A binder for this site must cover exposed hydrocarbon while accommodating the charged groups around it. The target, a DUF1642 domain-containing protein, presents helices and loops where isoleucine, leucine and tyrosine lie among acids and lysines. Burying nonpolar surface is generally favorable, but stripping water from a polar group is costly unless a partner replaces it.

Target sequence: MKNIEYEIAELELKKFFSLVDNDQMYYMPRCVVDKVWHEKLENEEEYKEFCRKYSEAYIQHKENKGEGILPWVPKYENKFGKLSPAWFTNEEGNVNTEIYDKYIKEGDIRVEWDCAPISTTD

Starting minibinder, 64 residues: QEMTLAERFDEVTNEFKDKTPEEAKKLADEAIEEVKEENDDDEDVKTFALHIRIALRAYMKLKQ

Co-folded model of the target and the binder:
Amino acid sequence: MKNIEYEIAELELKKFFSLVDNDQMYYMPRCVVDKVWHEKLENEEEYKEFCRKYSEAYIQHKENKGEGILPWVPKYENKFGKLSPAWFTNEEGNVNTEIYDKYIKEGDIRVEWDCAPISTTD
Amino acid sequence: QEMTLAERFDEVTNEFKDKTPEEAKKLADEAIEEVKEENDDDEDVKTFALHIRIALRAYMKLKQ
């Protein structure tokens, strides 16, 4: 069931949830971290507990398609350091090493996303 | 305190930026060997090693 790839992505999802607020857009790129998010959504009670434990509010998962620079990455880097390769790993487990290498060398890069959180304060 | 494998992966890869190429490679090799010794699941060990080496390669290219 769980393997190291899942556990690495889950750790990243926990970090991501800890950053979400109402002050900016937290676009989620297409990657294994988003895959874990979808898997946790399949069990509502488990998902509620995950949100309670790792975020300030219940996090809704909404479709939001776009591309560009992820505005939340500076906040992540200030708290945690550079993004893990997990953010550059597709759902099949293949790492986009060209984009990851560019990120490590130059900083933020242009990515595509399908999803974003909507937090509730209630 | 006992770290999970994911936490260890995170810790190791975040150190690469502060290492020389030789130090980073040594750190990566030591982490992979430690995981081999502590884990019976060959696929998890292979996955851990693959992702460590991907990160190592990215940081090595940065230093060239």
């Amino acid at each position: 069931m769980k393997n190291i790839e899942y556990e690495i992505a889950e750790l990243e999802l926990k970090k991501f949830f800890s950053l979400v607020d109402n002050d900016q857009m937290y676009y989620m790129p297409r990657c294994v971290v988003d895959k874990v998010w979808h898997e946790k959504l399949e069990n509502e009670e488990e998902y509620k507990e995950f949100c309670r434990k790792y975020s300030e509010a219940y996090i809704q998962h909404k479709e939001n398609k776009g591309e560009g620079i992820l505005p939340w990455v500076p906040k992540y880097e200030n708290k945690f350091g550079k993004l893990s390769p997990a953010w550059f790993t597709n759902e099949e487990g293949n790492v986009n090493t060209e984009i990851y290498d560019k990120y490590i060398k130059e900083g933020d890069i242009r990515v595509e996303w399908d999803c974003a959180p909507i937090s509730t304060t209630d | 305190q006992e770290m999970t494998l994911a936490e260890r992966f995170d810790e190791v890869t975040n150190e690469f930026k502060d290492k020389t190429p030789e130090e980073a490679k040594k750190l990566a090799d030591e982490a992979i060997e430690e995981v081999k010794e502590e884990n019976d699941d060959d696929e998890d060990v292979k996955t851990f090693a693959l992702h460590i080496r991907i990160a190592l390669r990215a940081y090595m290219k940065l230093k060239q």

All structures and binding effects here are computational predictions, with no experimental measurements behind them. The binder meets the target through its first and third helices. Each mutant is built from, and compared with, the best design so far, called the reference. Replacements are always in the binder.

## Mutant 1: Asn14

We change Asn14 to Gln in helix 1, where asparagine only grazes the target's Phe80, Gly81 and Lys82. According to the prediction, this makes the binder better at holding the target, and the mutant becomes the reference. Glutamine rests against target Gly81 and hydrogen-bonds to the backbone of Lys82. Its extra methylene probably brings the amide within reach of that loop.

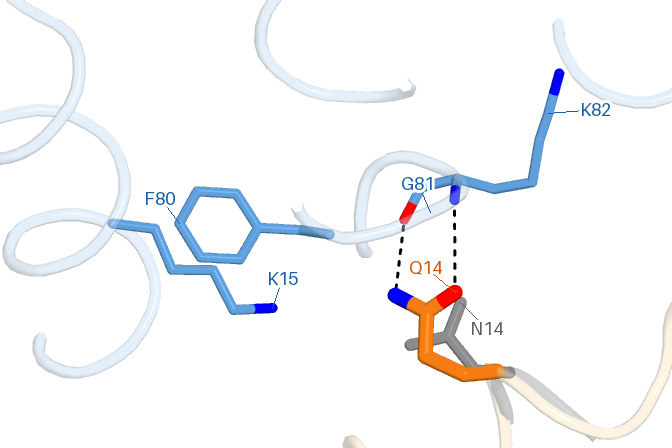
Asn14 to Gln beside target Phe80, Gly81 and Lys82, with the old side chain gray, the new one orange and target residues blue. The close-ups each come from a single predicted structure, whose polar contacts are dashed; the text follows the consensus of the predictions, so the two can differ.

## Mutant 2: Ala55

Ala55 to Pro replaces a helix 3 residue that lies against target Tyr100. This variant is predicted to bind much less strongly. No reliable bound arrangement emerges. Proline lacks a backbone NH and may distort the helix.

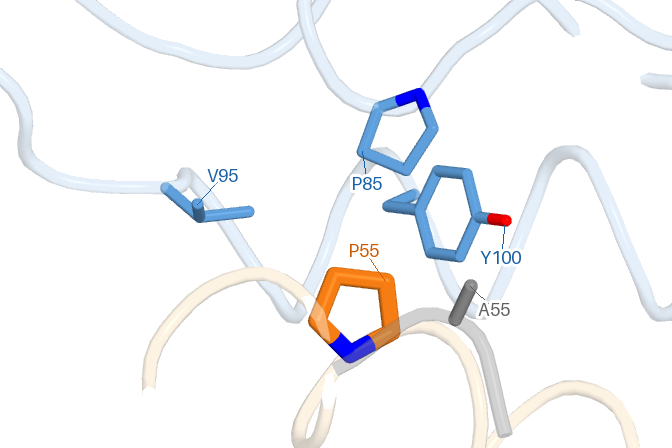
Ala55 to Pro, with target Pro85, Val95 and Tyr100.

## Mutant 3: Lys61

Next is Lys61 to Tyr, where the helix 3 lysine forms a salt bridge with target Asp101. The replacement is expected to impair binding. Tyrosine finds no lasting contact, so the lost charge pair is the likely cost.

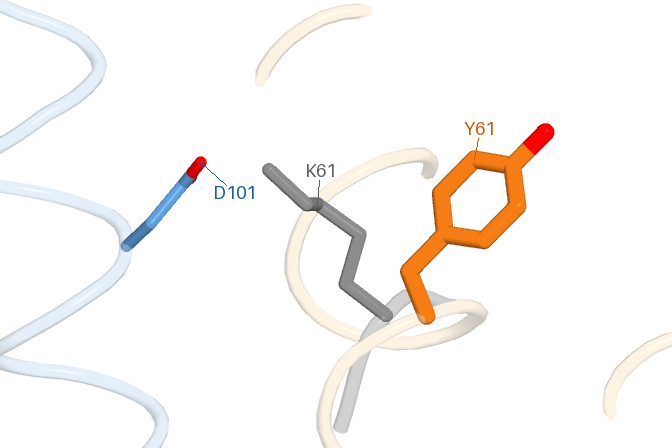
Lys61 to Tyr, with target Asp101.

## Mutant 4: Phe48 and Ile54

Helix 3 receives Phe48 to Leu and Ile54 to Phe. Phe48 brushes target Ile4, while Ile54 sits against target Val95, Thr97 and Tyr100. Predicted affinity sinks far below the reference. The complex cannot be modelled with confidence. A ring may be too bulky at 54, but the change at 48 could also be responsible.

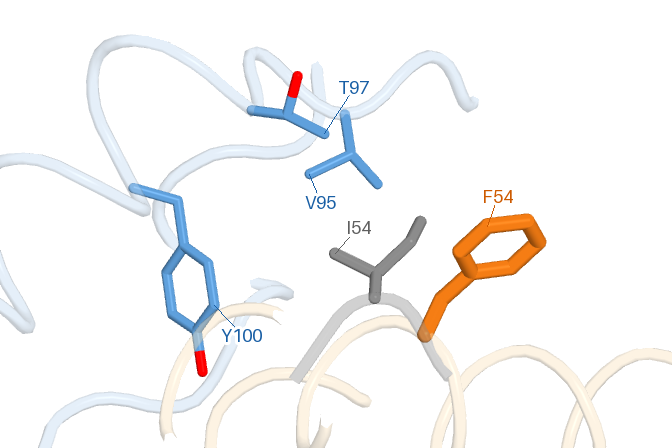
Ile54 to Phe, laid onto the earlier design's pose, with target Val95, Thr97 and Tyr100.

## Mutant 5: Ala6 and Phe9

In helix 1 we make Ala6 to Ile and Phe9 to Met. Ala6 touches target Glu7 and Ile8, and Phe9 touches target Ile8 and Pro85. Together the replacements give a severely compromised predicted affinity. Ile6 additionally reaches target Ile4 and Leu11, but Met9 loses Pro85, and contacts shift along both helices. Added bulk at 6 or the missing ring at 9 may reseat the binder.

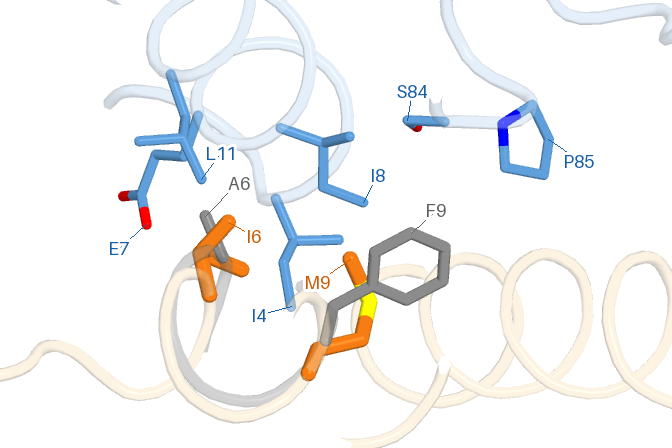
Ala6 to Ile and Phe9 to Met, with target Ile4, Glu7, Ile8, Leu11 and Pro85.

## Mutant 6: Val12 and Tyr59

Val12 to Thr alters a helix 1 residue with no regular target partner, and Tyr59 to Val a helix 3 residue touching target Ile104. The prediction is a binder far worse at holding the target. Neither new residue keeps a contact, and binder Asp44 loses its hold on target Ile4. Valine may be too short, or threonine may unsettle the binder's own packing.

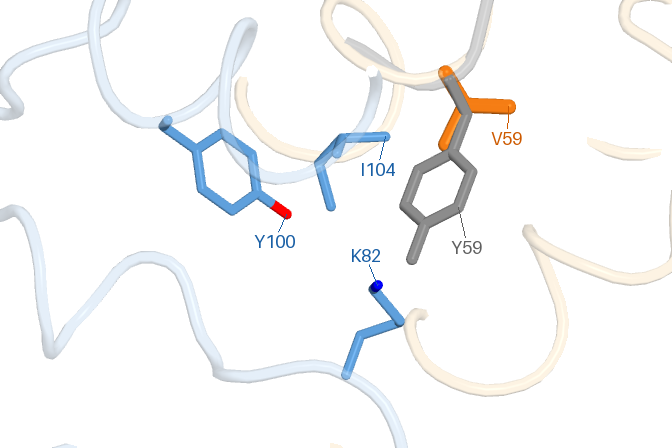
Tyr59 to Val, with target Lys82, Tyr100 and Ile104.

## Mutant 7: Asp10 and Arg57

Here we pair Asp10 to Ala with Arg57 to Met. Asp10, in helix 1, touches target Leu11 and pairs with Lys15, though it lies near the like-charged Glu12. Arg57, in helix 3, pairs with target Asp101. The variant is expected to bind far more weakly. Both salt bridges vanish, and binder Gln14 shifts its hydrogen bond to the backbone of target Phe80. Losing either charge could account for the result.

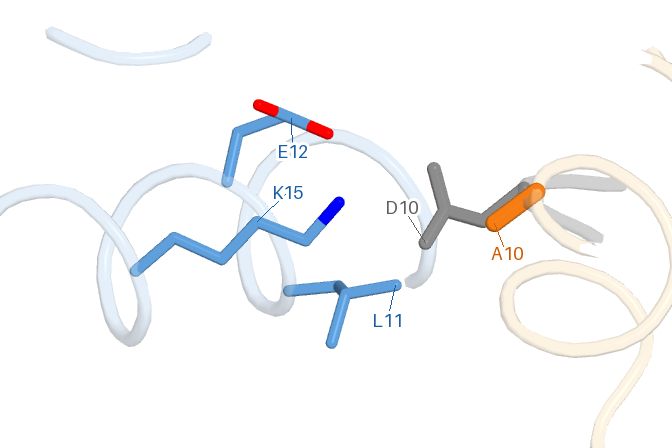
Asp10 to Ala, with target Leu11, Glu12 and Lys15.

## Mutant 8: Asp10

Asp10 to Val changes the partner of target Leu11 and Lys15 on its own. It is predicted to impair binding greatly. Valine hardly reaches either residue, and binder Gln14 loses its contacts with target Gly81 and Lys82. Aspartate's salt bridge apparently outweighs any repulsion from target Glu12, although valine's poorer fit to helices may contribute.

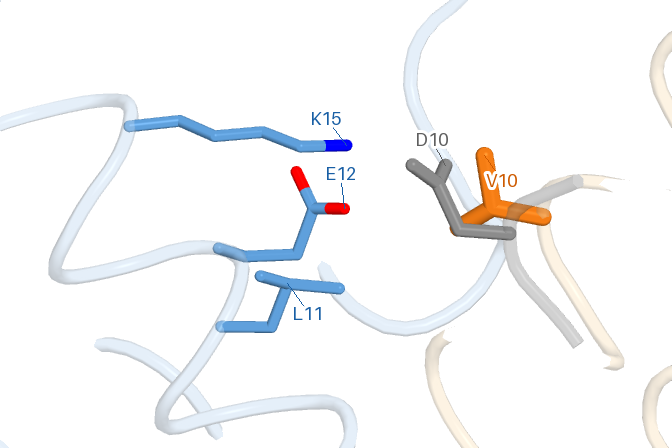
Asp10 to Val, with target Leu11, Glu12 and Lys15.

## Mutant 9: Pro21 and Ala55

We combine Pro21 to Thr, in helix 2 without a steady target contact, and Ala55 to Ser, against target Tyr100. Modelled affinity rises above the reference, so both are carried forward. Ser55 keeps the packing and adds a hydrogen bond to Tyr100, while Thr21 gains no partner. A small hydroxyl plausibly suits the tyrosine, but its effect is not isolated.

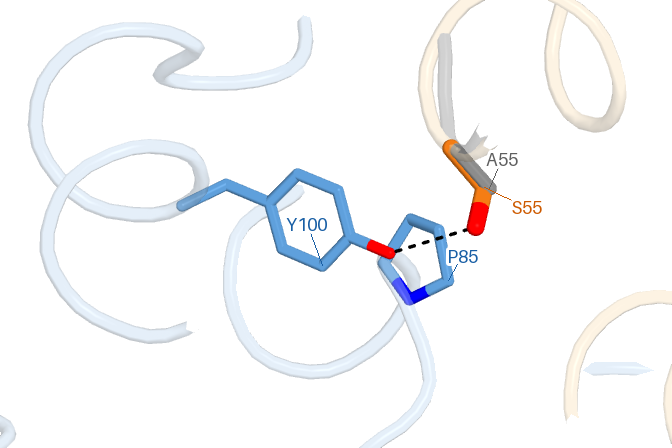
Ala55 to Ser, with target Pro85 and Tyr100.

## Mutant 10: Asp10 and Asp44

Asp10 to Glu lengthens the acid facing target Leu11 and Lys15. Asp44 to Leu replaces a helix 3 residue that touches target Ile4 and hydrogen-bonds to its backbone. The computed affinity is badly compromised. Glu10 keeps the salt bridge, whereas Leu44 cannot make the hydrogen bond and scarcely meets Ile4. That points toward position 44 without clearing glutamate.

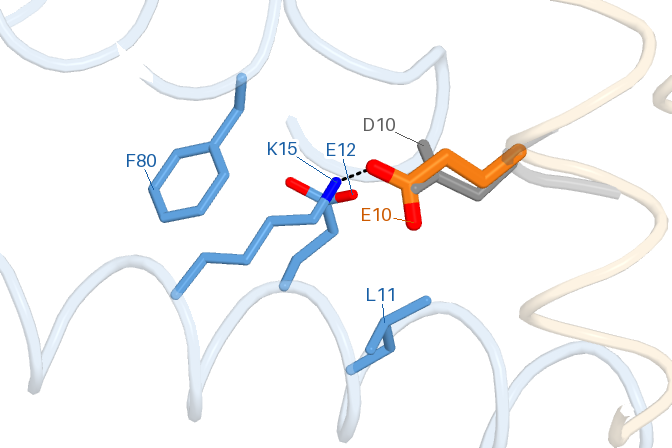
Asp10 to Glu, with target Leu11, Glu12, Lys15 and Phe80.

## Mutant 11: Phe9 and Lys17

Phe9 to Leu changes the ring on target Ile8 and Pro85, and Lys17 to Pro changes a loop residue with no persistent target contact. According to the prediction, the binder holds the target much less well. Its placement becomes uncertain. Leucine may underfill the site, or proline may strain the loop.

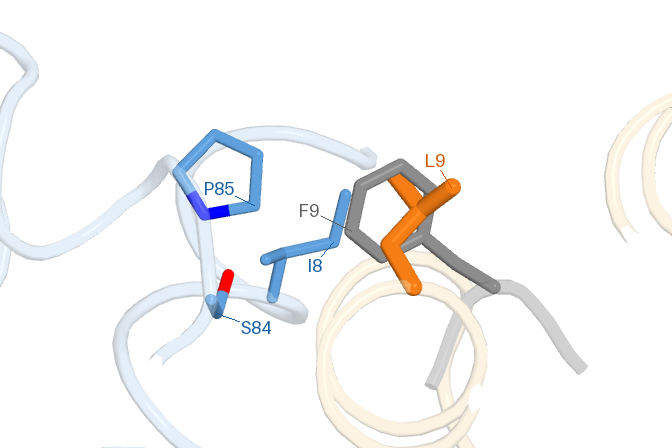
Phe9 to Leu, laid onto the earlier design's pose, with target Ile8, Ser84 and Pro85.

## Mutant 12: Ala31 and His51

Ala31 to Val lies in helix 2, with no steady target partner. His51 to Leu lies in helix 3, where histidine skims target Glu5, Pro85, Thr89 and Val95. This variant is predicted to bind more strongly, and it is our new reference. Val31 gains no contact and Leu51 only brushes target Ile8 and Val95, so contacts explain little. Leucine may suit these nonpolar neighbors, or valine may firm up the fold.

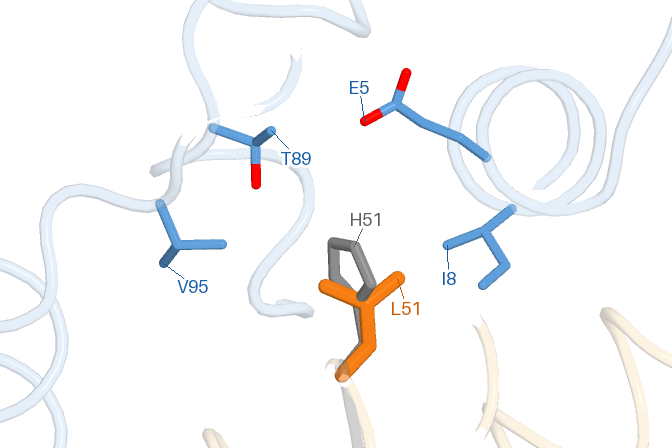
His51 to Leu, with target Glu5, Ile8, Thr89 and Val95.

## Mutant 13: Phe9 and Gln14

Phe9 to Lys alters the contact with target Ile8 and Pro85, and Gln14 to Lys the contact with target Gly81 and Lys82. The pair is expected to weaken binding sharply. No dependable complex is obtained. Plausibly, one new charge faces hydrocarbon while the other approaches a target lysine.

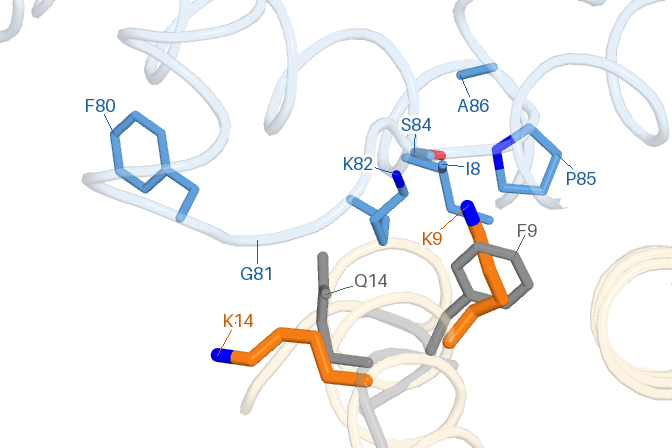
Phe9 to Lys and Gln14 to Lys, laid onto the earlier design's pose, with target Ile8, Gly81, Lys82 and Pro85.

## Mutant 14: Ala6 and Leu51

We make Ala6 to Asn, against target Glu7 and Ile8, and Leu51 to Tyr, in light contact with target Ile8 and Val95. Computed affinity falls well below the reference. Yet Asn6 hydrogen-bonds to the backbone of target Glu7, and Tyr51 meets target Ile8, Pro85, Ala86 and Val95 and hydrogen-bonds to Thr89. Binder Ser55 stops packing against target Tyr100, which hints at crowding. More contacts need not mean a better fit.

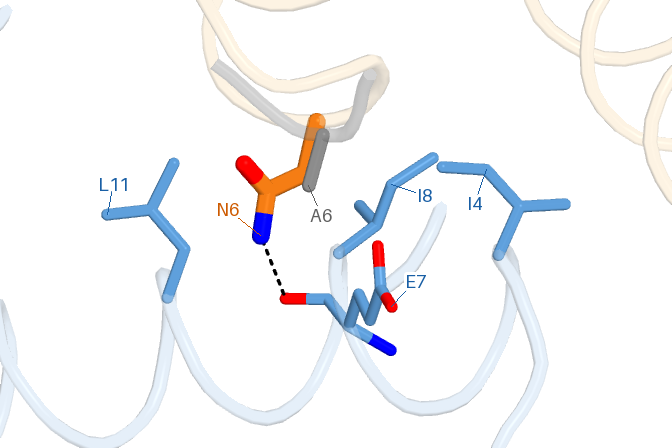
Ala6 to Asn, with target Ile4, Glu7, Ile8 and Leu11.

## Mutant 15: Met60

Met60 to Ile changes a helix 3 residue without a regular target contact. Predicted affinity is roughly conserved, and the reference stays. Isoleucine finds no partner either, so this exchange of nonpolar side chains probably leaves the interface alone.

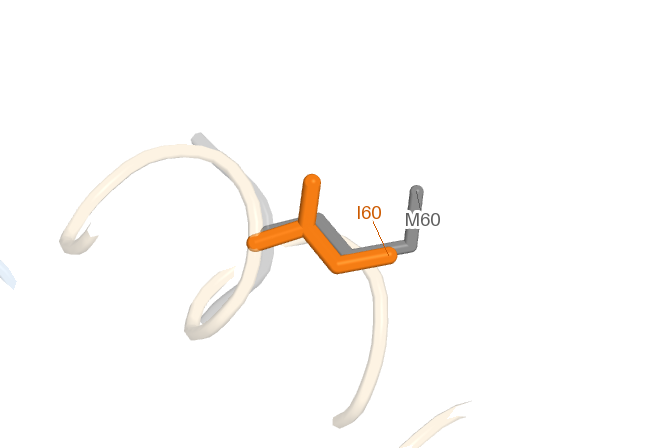
Met60 to Ile, with no target residue close enough to be drawn.

## Mutant 16: Phe9 and Ile54

Phe9 to Leu, on target Ile8 and Pro85, is joined by Ile54 to Leu, on target Val95 and Tyr100. The prediction makes this binder worse at holding the target. Leu9 retains only Ile8, while Leu54 keeps Val95 and trades Tyr100 for Thr97. Both remain hydrophobic, which suggests that shape matters at one or both positions.

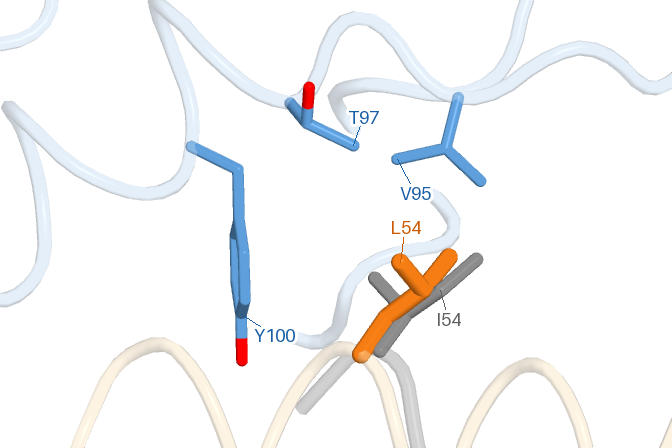
Ile54 to Leu, with target Val95, Thr97 and Tyr100.

## What the target asks for

The best design is mutant 12, predicted to bind far better than the start. It carries Asn14 to Gln, Pro21 to Thr, Ala31 to Val, His51 to Leu and Ala55 to Ser.

Final sequence: QEMTLAERFDEVTQEFKDKTTEEAKKLADEVIEEVKEENDDDEDVKTFALLIRISLRAYMKLKQ

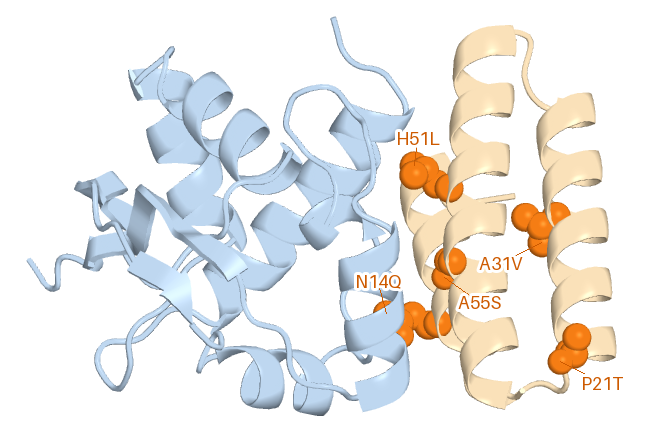
The final complex, with the target pale blue, the binder pale orange and side chains that differ from the start as orange spheres.

The predictions favor charges that meet their opposites: binder Asp10 for target Lys15, and binder Lys61, probably with Arg57, for target Asp101. They also favor polar groups with the right reach: binder Gln14 and Asp44 for the backbones of target Lys82 and Ile4, and binder Ser55 for target Tyr100. Single replacements support Asp10, Gln14 and Lys61, while the other preferences rest on paired changes.

The nonpolar surface appears to want a close fit. The favored binder has a small Ala6 against target Glu7 and Ile8, an aromatic Phe9 across Ile8 and Pro85, a branched Ile54 against Val95 and Tyr100, and Tyr59 reaching Ile104, with a modest leucine at 51. The predictions argue against removing salt bridges or putting proline at 55 and, more tentatively, against extra bulk at 6, 51 or 54 and loss of the ring at 9.